# Side-chain swaps in a minibinder against an Actinomycetes toxin

The starting design was an 85-residue minibinder that laid its first helix across a largely nonpolar patch on its target, a toxin from Actinomycetes. All structures here were predicted and all binding outcomes inferred from them, with nothing measured.

Target sequence: MAIRWADSAEKHGIAREDALNAILNQIYHVEQFDEPRVESGVRPDLFIGPSRDRRMILEVMAAITPPNDILVFHVMEARRKILDIAERGTTE

Starting binder sequence: DLDLSPLSRIELKVLRIFIKNYLNKLMRKIRKAKSMKVMKRNVKKFMTAFSEFVQLEKALGVRDDKFLKRLSKFDKKYKKKVGKN

The two are predicted to dock like this:
């Protein structure tokens, strides 16, 4: 069991610890956000949350196969269109 | 058995969030199970995930007493129910 990281998660140079902080301190969470992006066929979850220093708001996407298989495949500074989707997906 | 020794504290905290969410989903599936076969299958998954959650909390040195009480009551209820059939 571990949190695994695809090469694509490293593309934008965001530290893993910042992505984990964004998940831990998530502002928004959207389950099954998009079509499957990984070999397992698991639809990804989207997390919006801060970097450790709170200077960035990050978008993090992970394929989660319960209970303990988590593959983070996308990490970058949050884009406006993704924030808009997350706000609609988490509004109750 | 869950091997948590290589995991950092922030990784453990993140995994705790995911396992708690999974346990909540399993409880919903078990309550709504339409056959004993589906119920037994998901109760088995629940027992494994519950054990992992407890180990994870011990590794973190934290304890969500309310959630643990809910899990224990659920476990007792559904172990009895599947044991009768």
């Amino acid at each position: 069991m571990a949190i695994r990281w695809a090469d694509s998660a490293e593309k934008h140079g965001i530290a893993r610890e910042d992505a984990l902080n964004a998940i831990l301190n998530q502002i928004y969470h959207v389950e099954q956000f998009d079509e499957p992006r990984v070999e397992s066929g698991v639809r990804p979850d989207l997390f919006i949350g801060p970097s450790r220093d709170r200077r960035m708001i990050l978008e993090v996407m992970a394929a989660i196969t319960p209970p303990n298989d988590i593959l983070v495949f996308h990490v970058m500074e949050a884009r406006r269109k993704i924030l808009d989707i997350a706000e609609r997906g988490t509004t109750e | 058995d869950l091997d948590l020794s290589p995991l950092s504290r922030i990784e453990l905290k993140v995994l705790r969030i995911f396992i708690k969410n999974y346990l909540n989903k399993l409880m919903r599936k078990i309550r709504k199970a339409k056959s004993m076969k589906v119920m037994k299958r998901n109760v088995k998954k629940f027992m494994t995930a519950f054990s992992e959650f407890v180990q994870l909390e011990k590794a973190l040195g934290v304890r969500d007493d309310k959630f643990l009480k809910r899990l224990s009551k659920f476990d007792k209820k559904y172990k009895k129910k599947v044991g009768k059939n």

Binder I10, K13, V14 and I17 leaned on the target helix that carries L20, N21, I23 and L24. Binder E11, V14 and L15 gathered around target strand residue I3, while binder L2 and L15 met target M1. Farther along, binder F18 rested on target F47, I64 and I70, binder Y22 lay against target P66 and P67, and binder K25 formed a salt bridge with target E31.

Each step was made from, and compared with, the incumbent, meaning the best design up to that point.

## Helix 1 and the loop before it

Step 1 made the swap V14I in binder helix 1, and predicted affinity decreased. Isoleucine touched the same target residues as valine (I3, L20, I23 and L24), while binder L15 lost its contact with target M1. The extra carbon found no new partner, which suggested that valine already filled the available space. V14 was retained.

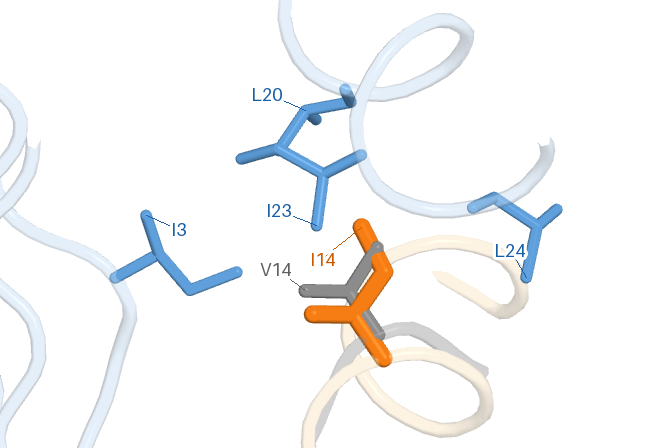
Binder swap V14I among target I3, L20, I23 and L24, with the old side chain in gray, the new one in orange and target residues in blue. These views use one predicted model apiece and draw its polar contacts as dashes; some don't hold up in repeat predictions, and the text doesn't count them.

Step 2, I19M in the same helix, was predicted to be neutral. Isoleucine had only grazed target M1, and methionine grazed target P67 instead. Binder I10 also slipped off target L24. Neither side chain at position 19 engaged the target much, which may be why the exchange mattered little. The incumbent stayed.

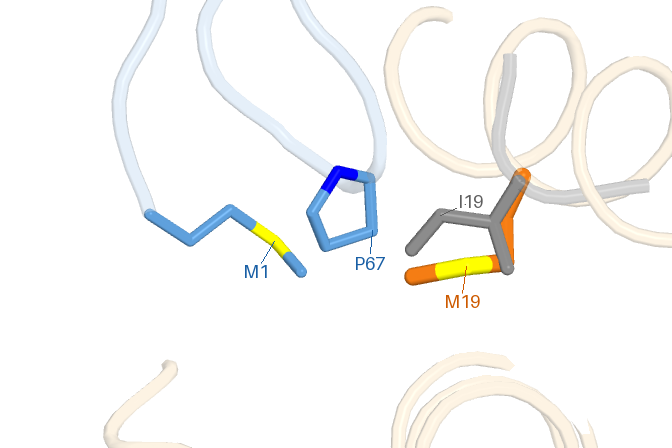
Binder swap I19M, with target M1 and P67.

Step 3 combined I10Q and V14F in helix 1, and the variant was far less likely to bind, by the model. Binder I10 had covered target L20, N21 and L24, next to the patch occupied by binder V14. The variant could not be placed reliably on the target, so its contacts were unknown. Crowding by phenylalanine or the loss of nonpolar surface with glutamine could each have contributed. Neither swap was kept.

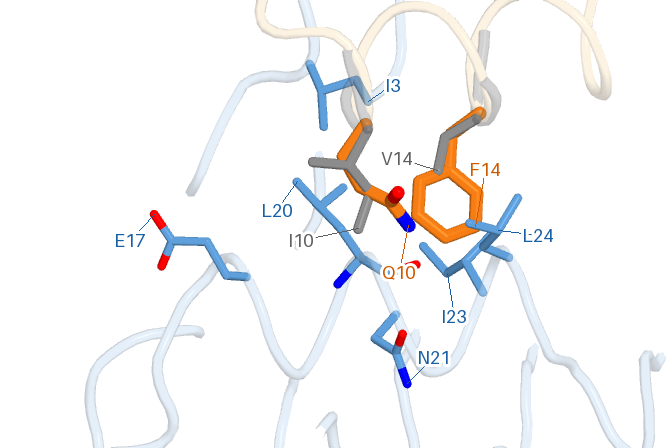
Binder swaps V14F and I10Q laid onto the earlier design's pose, with target I3, E17, L20, N21, I23 and L24.

Step 4 introduced L7V in the binder loop before helix 1 and left predicted affinity about the same. Leucine had brushed target M1, and valine made similarly faint contact with target M1 and A2. Binder I10 again lost target L24. Shortening a side chain so lightly engaged apparently cost little, and the swap was not carried forward.

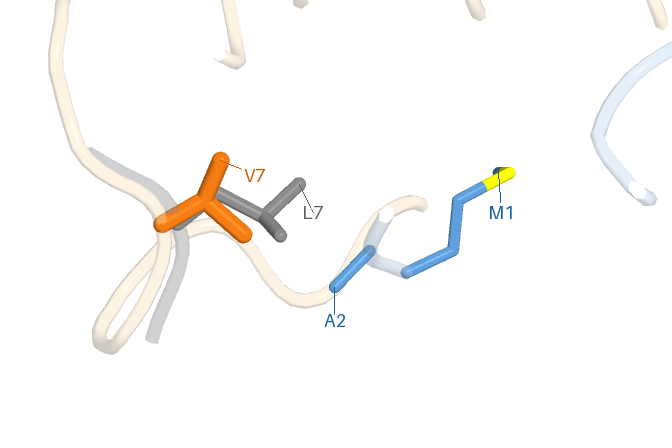
Binder swap L7V beside target M1 and A2.

Step 5, F18I in helix 1, was predicted to boost binding greatly. Phenylalanine had reached target F47, I64 and I70, whereas isoleucine kept only the two strand isoleucines. Contacts appeared elsewhere, however: binder L7 settled on target M1, binder L15 on target I70, and binder K25 against target E31.

One reading is that the ring had propped the helix away from the surface, and a smaller aliphatic side chain let its neighbours seat better. A residue can thus touch less of the target and still serve the whole interface better. The F18I variant became the incumbent.

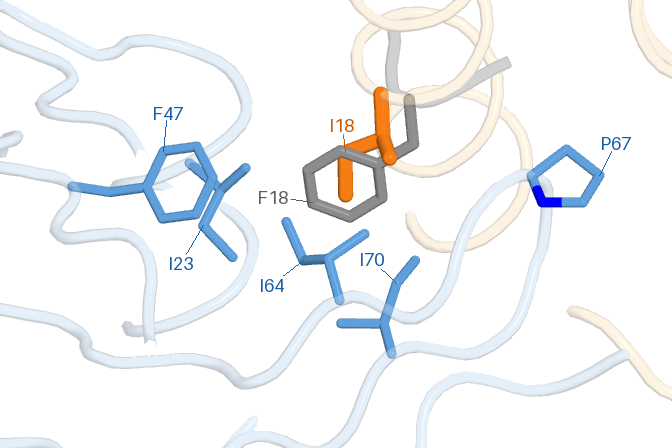
Binder swap F18I, with target I23, F47, I64, P67 and I70.

## Around target I3

Step 6 placed L15K in helix 1, with no appreciable change in predicted affinity. Leucine had lain against target M1, I3 and I70. Lysine kept the contact with target I3 and hydrogen-bonded to the backbone of target M1. Binder L2 and L7 both left target M1, the latter moving to target E17. Lysine has a nonpolar stem and a charged tip, so it may have offset lost packing with the new bond. The incumbent kept L15.

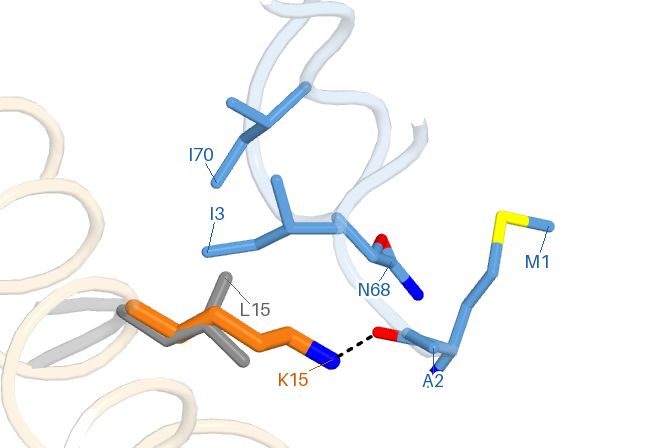
Binder swap L15K, with target M1, A2, I3, N68 and I70.

Step 7, V14Y, was predicted to be strongly deleterious. In the incumbent, valine sat among target I3, L20 and I23, but with tyrosine no dependable bound arrangement emerged. Every larger residue tried here, including the phenylalanine paired with I10Q, had come with a worse prediction, pointing to a site with little spare room. The swap was dropped.

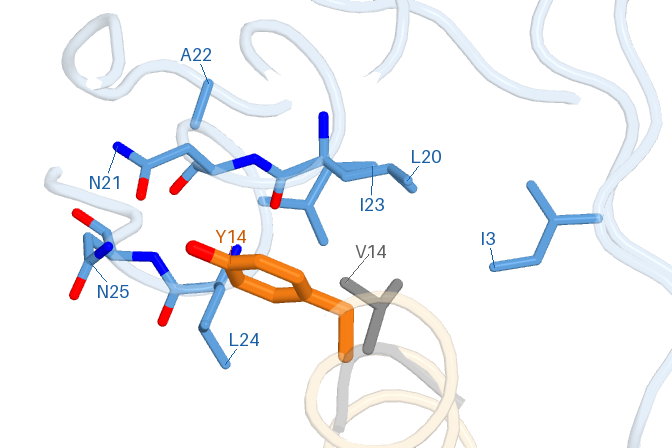
Binder swap V14Y laid onto the earlier design's pose, with target I3 and target residues L20 through N25.

With E11M in helix 1, step 8 sharply decreased predicted affinity. Methionine touched target I3, as glutamate had. Elsewhere, binder L2 and L7 came off target M1, binder L7 met target E17, and binder K25 lost its packing against target E31. Similar loop changes had accompanied the neutral L15K, so the contacts did not account well for the size of the drop. E11 stayed.

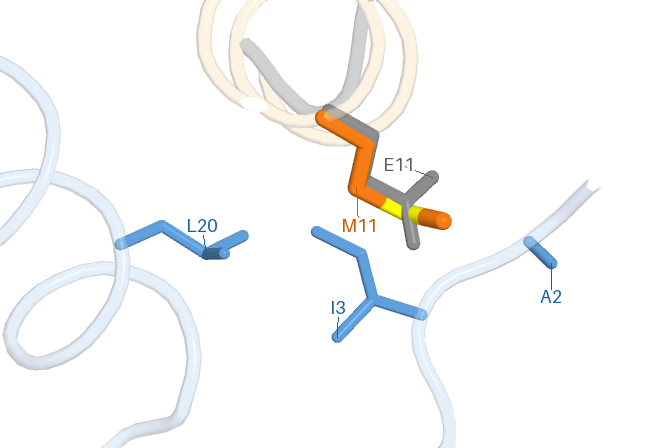
Binder swap E11M near target A2, I3 and L20.

## The target helix and its flanks

Step 9 paired N21R in binder helix 1 with E52K in helix 2, and together they were predicted to diminish binding. Binder N21 had hydrogen-bonded to target E31, whereas arginine bonded to target Q26 and H29 and lay against that histidine. Binder E52 had hydrogen-bonded to target N68, whereas lysine rested on target P67. Binder K25 also stopped packing against target E31. The new contacts apparently did not repay the old ones, though neither swap could be blamed alone. Both were discarded.

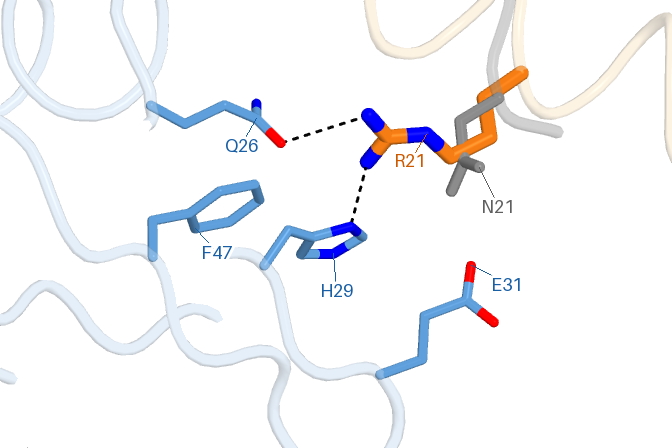
Binder swap N21R, with target Q26, H29, E31 and F47.

Step 10 tried E11F, which made the design much less likely to bind, by the model. Glutamate had leaned on target I3, but the phenylalanine variant's placement was too uncertain for contacts to be read. Both a flexible and an aromatic nonpolar residue had now fared badly here, suggesting that glutamate's charge or polarity mattered, although no polar partner was evident. The incumbent was unchanged.

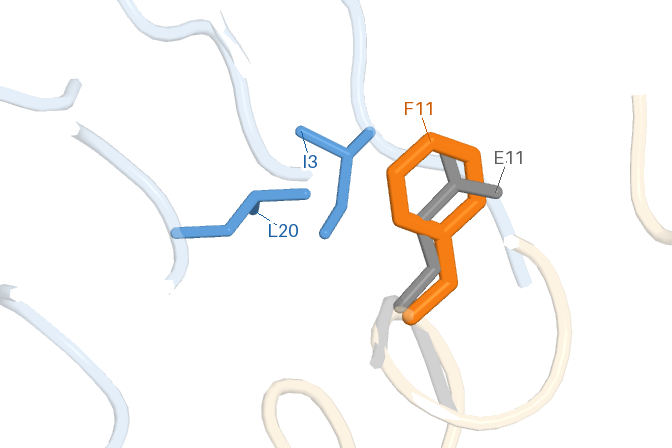
Binder swap E11F beside target I3 and L20.

Step 11 made the swap I17M in helix 1, and predicted affinity increased. Both side chains lay on target L24, and the only other change was that binder K25 lost its packing against target E31. Unbranched, flexible methionine may have fitted the target helix more comfortably, but the contacts themselves did not explain the gain. I17M joined F18I in the incumbent.

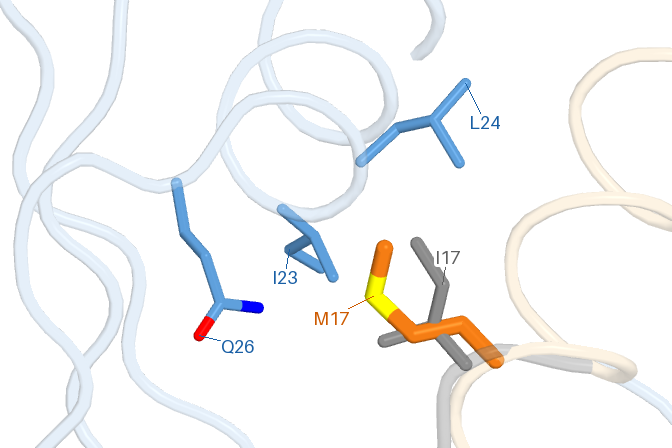
Binder swap I17M, with target I23, L24 and Q26.

Step 12, the charge reversal K25D in helix 1, was predicted to be deleterious. Lysine had formed a salt bridge with target E31, while aspartate found no lasting partner. The hydrogen bond from binder N21 to the same glutamate disappeared too. Replacing an attractive charge pair with two acids was the likely cause, and K25 was kept.

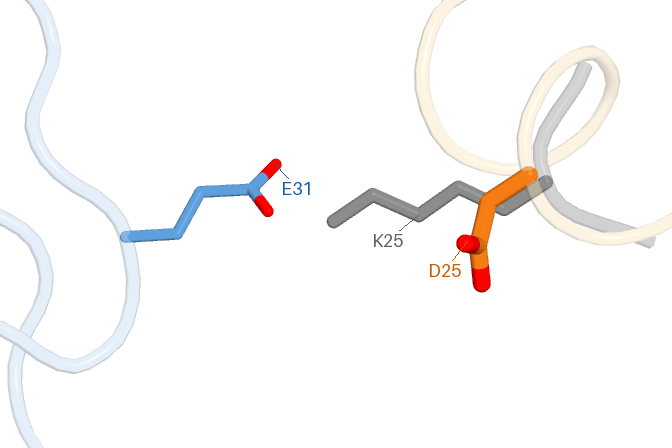
Binder swap K25D opposite target E31.

## The target's N-terminus and proline loop

Step 13 brought together L7F in the binder loop and I19T in helix 1, a pair predicted to be beneficial. Leucine had touched target M1, and phenylalanine covered both M1 and A2. At binder position 19, a nonpolar contact with target P67 gave way to a hydrogen bond with target N68. Binder I10 and V14 gained target L24 and binder M17 gained target I23, although binder N21 lost its hydrogen bond to target E31.

The broader ring, the new hydrogen bond or both could have been responsible, since neither swap was made alone. Both passed into the incumbent.

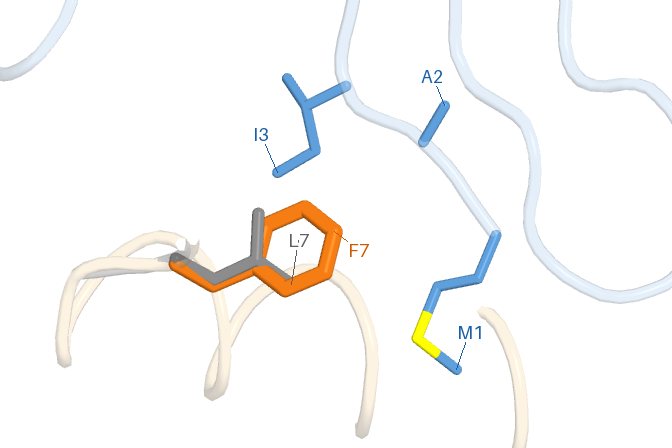
Binder swap L7F, with target M1, A2 and I3.

Step 14 joined L15P with M17L in helix 1, and predicted affinity decreased steeply. Proline kept the contacts with target I3 and N68 but lost target M1, while the new leucine kept target I23 and lost target L24. Binder V14 gained target I23, but binder L2, F7 and E11 let go of target M1, A2 and I3, respectively. Proline lacks the backbone hydrogen that a helix relies on and was the likelier culprit, though its effect was not isolated. Neither swap was adopted.

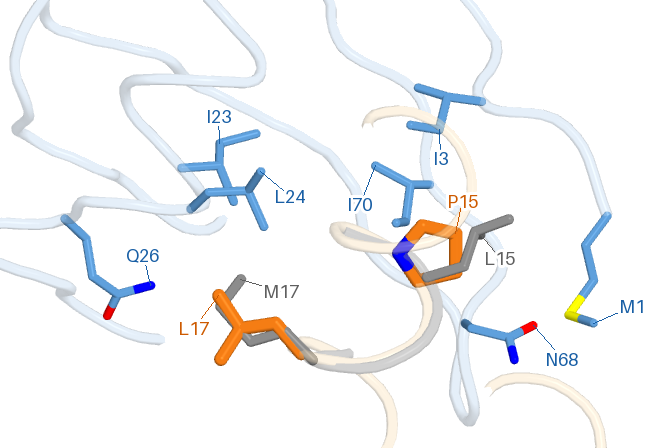
Binder swaps L15P and M17L, with target M1, I3, I23, L24, Q26, N68 and I70.

Step 15, T19W, was predicted to diminish binding greatly. Tryptophan spread over target M1, P67 and N68 but gave up threonine's hydrogen bond to N68. Binder I10 and V14 lost target L24, and target I23 contacted binder V14 in place of binder M17. The bulky ring may have shifted helix 1 on the target, gaining local contact at the expense of the overall fit. T19 remained.

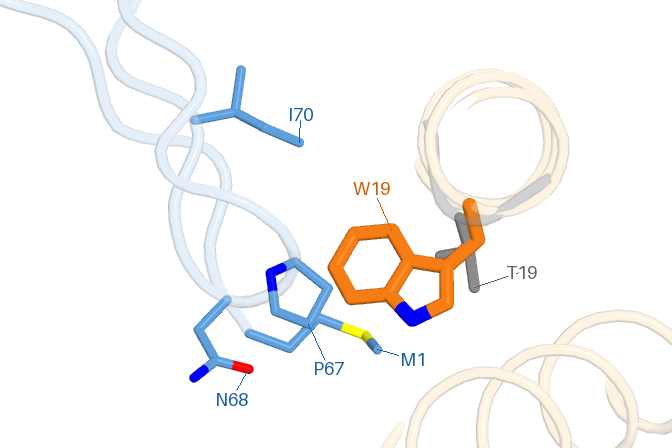
Binder swap T19W among target M1, P67, N68 and I70.

Step 16 introduced Y22L in helix 1, leaving the design far less likely to bind, by the model. Tyrosine had spanned target P66 and P67, while leucine reached only P67. Aromatic rings stack well against prolines, and leucine probably could not replace that flat surface. The incumbent kept Y22.

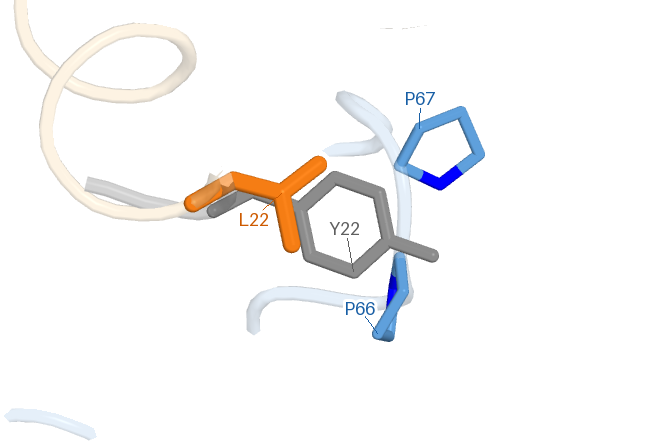
Binder swap Y22L beside target P66 and P67.

In step 17, L15Y produced a large decrease in predicted affinity. Tyrosine still met target M1 and N68 but lost leucine's contact with target I3, and binder E52 came away from target M1. Since lysine had been tolerated here in an earlier incumbent, the trouble was more plausibly the ring's rigid bulk than its polar hydroxyl. The swap was set aside.

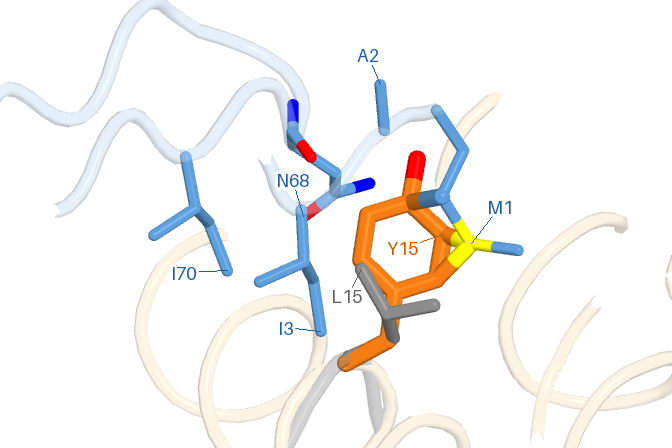
Binder swap L15Y, with target M1, A2, I3, N68 and I70.

Step 18, F7Q in the binder loop, was predicted to be highly deleterious. Phenylalanine had covered target M1 and A2, whereas glutamine only skimmed M1. Binder L15 picked up target A2, evidently without making up the loss. This suggested that nonpolar cover from position 7 mattered in this incumbent, even though the lightly engaged leucine and valine had been interchangeable in the starting design. F7 was retained.

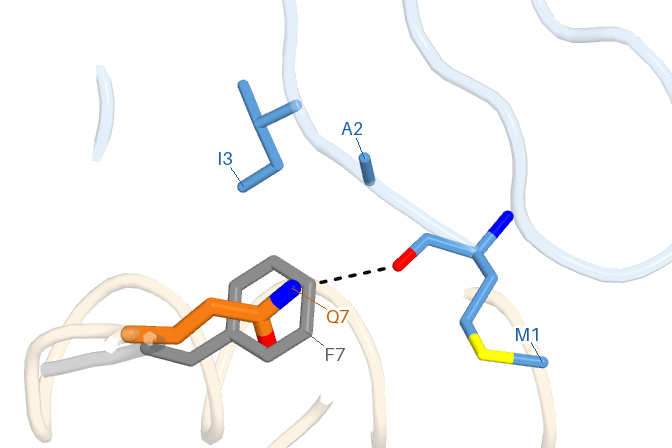
Binder swap F7Q near target M1, A2 and I3.

## The whole interface

The best design overall was the incumbent from step 13, carrying L7F, I17M, F18I and I19T. Its predicted affinity was far higher than that of the starting design, and its interface was modelled with confidence.

Final binder sequence: DLDLSPFSRIELKVLRMITKNYLNKLMRKIRKAKSMKVMKRNVKKFMTAFSEFVQLEKALGVRDDKFLKRLSKFDKKYKKKVGKN

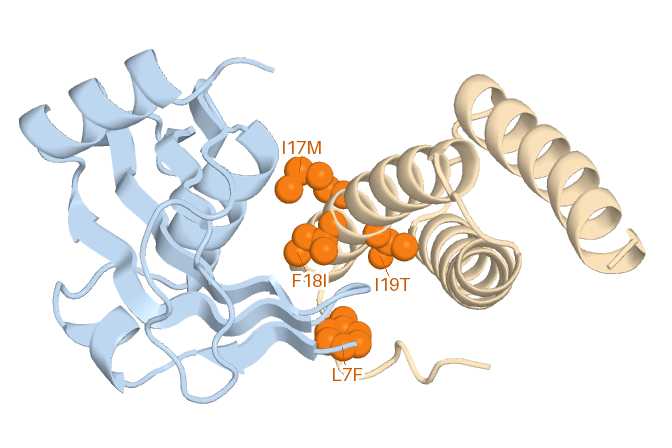
The final complex, with the target in pale blue, the binder in pale orange and the side chains changed by L7F, I17M, F18I and I19T as orange spheres.

The predictions favored a helix with a closely fitted nonpolar face. Against the target helix, that meant a small valine at binder position 14 and a flexible methionine at 17, alongside binder I10 and K13. Against target I70, isoleucine suited binder position 18 far better than phenylalanine. Around target I3, the binder did best with glutamate at 11 and with leucine at 15, where lysine was also tolerated.

Aromatic rings were favored toward the ends of the interface, with binder F7 over target M1 and A2, and binder Y22 on the two target prolines. Binder L2, L4, E52 and L56 also surrounded target M1. The favored design kept a positive charge at binder position 25 for target E31, and hydrogen bonds from binder T19 and E52 to target N68, though the separate worth of those bonds was not established.

The predictions argued against enlarging binder position 14, putting bulky rings at 15, 18 or 19, making 11 nonpolar, removing the rings at 7 or 22, placing an acid at 25 and, probably, introducing proline into helix 1.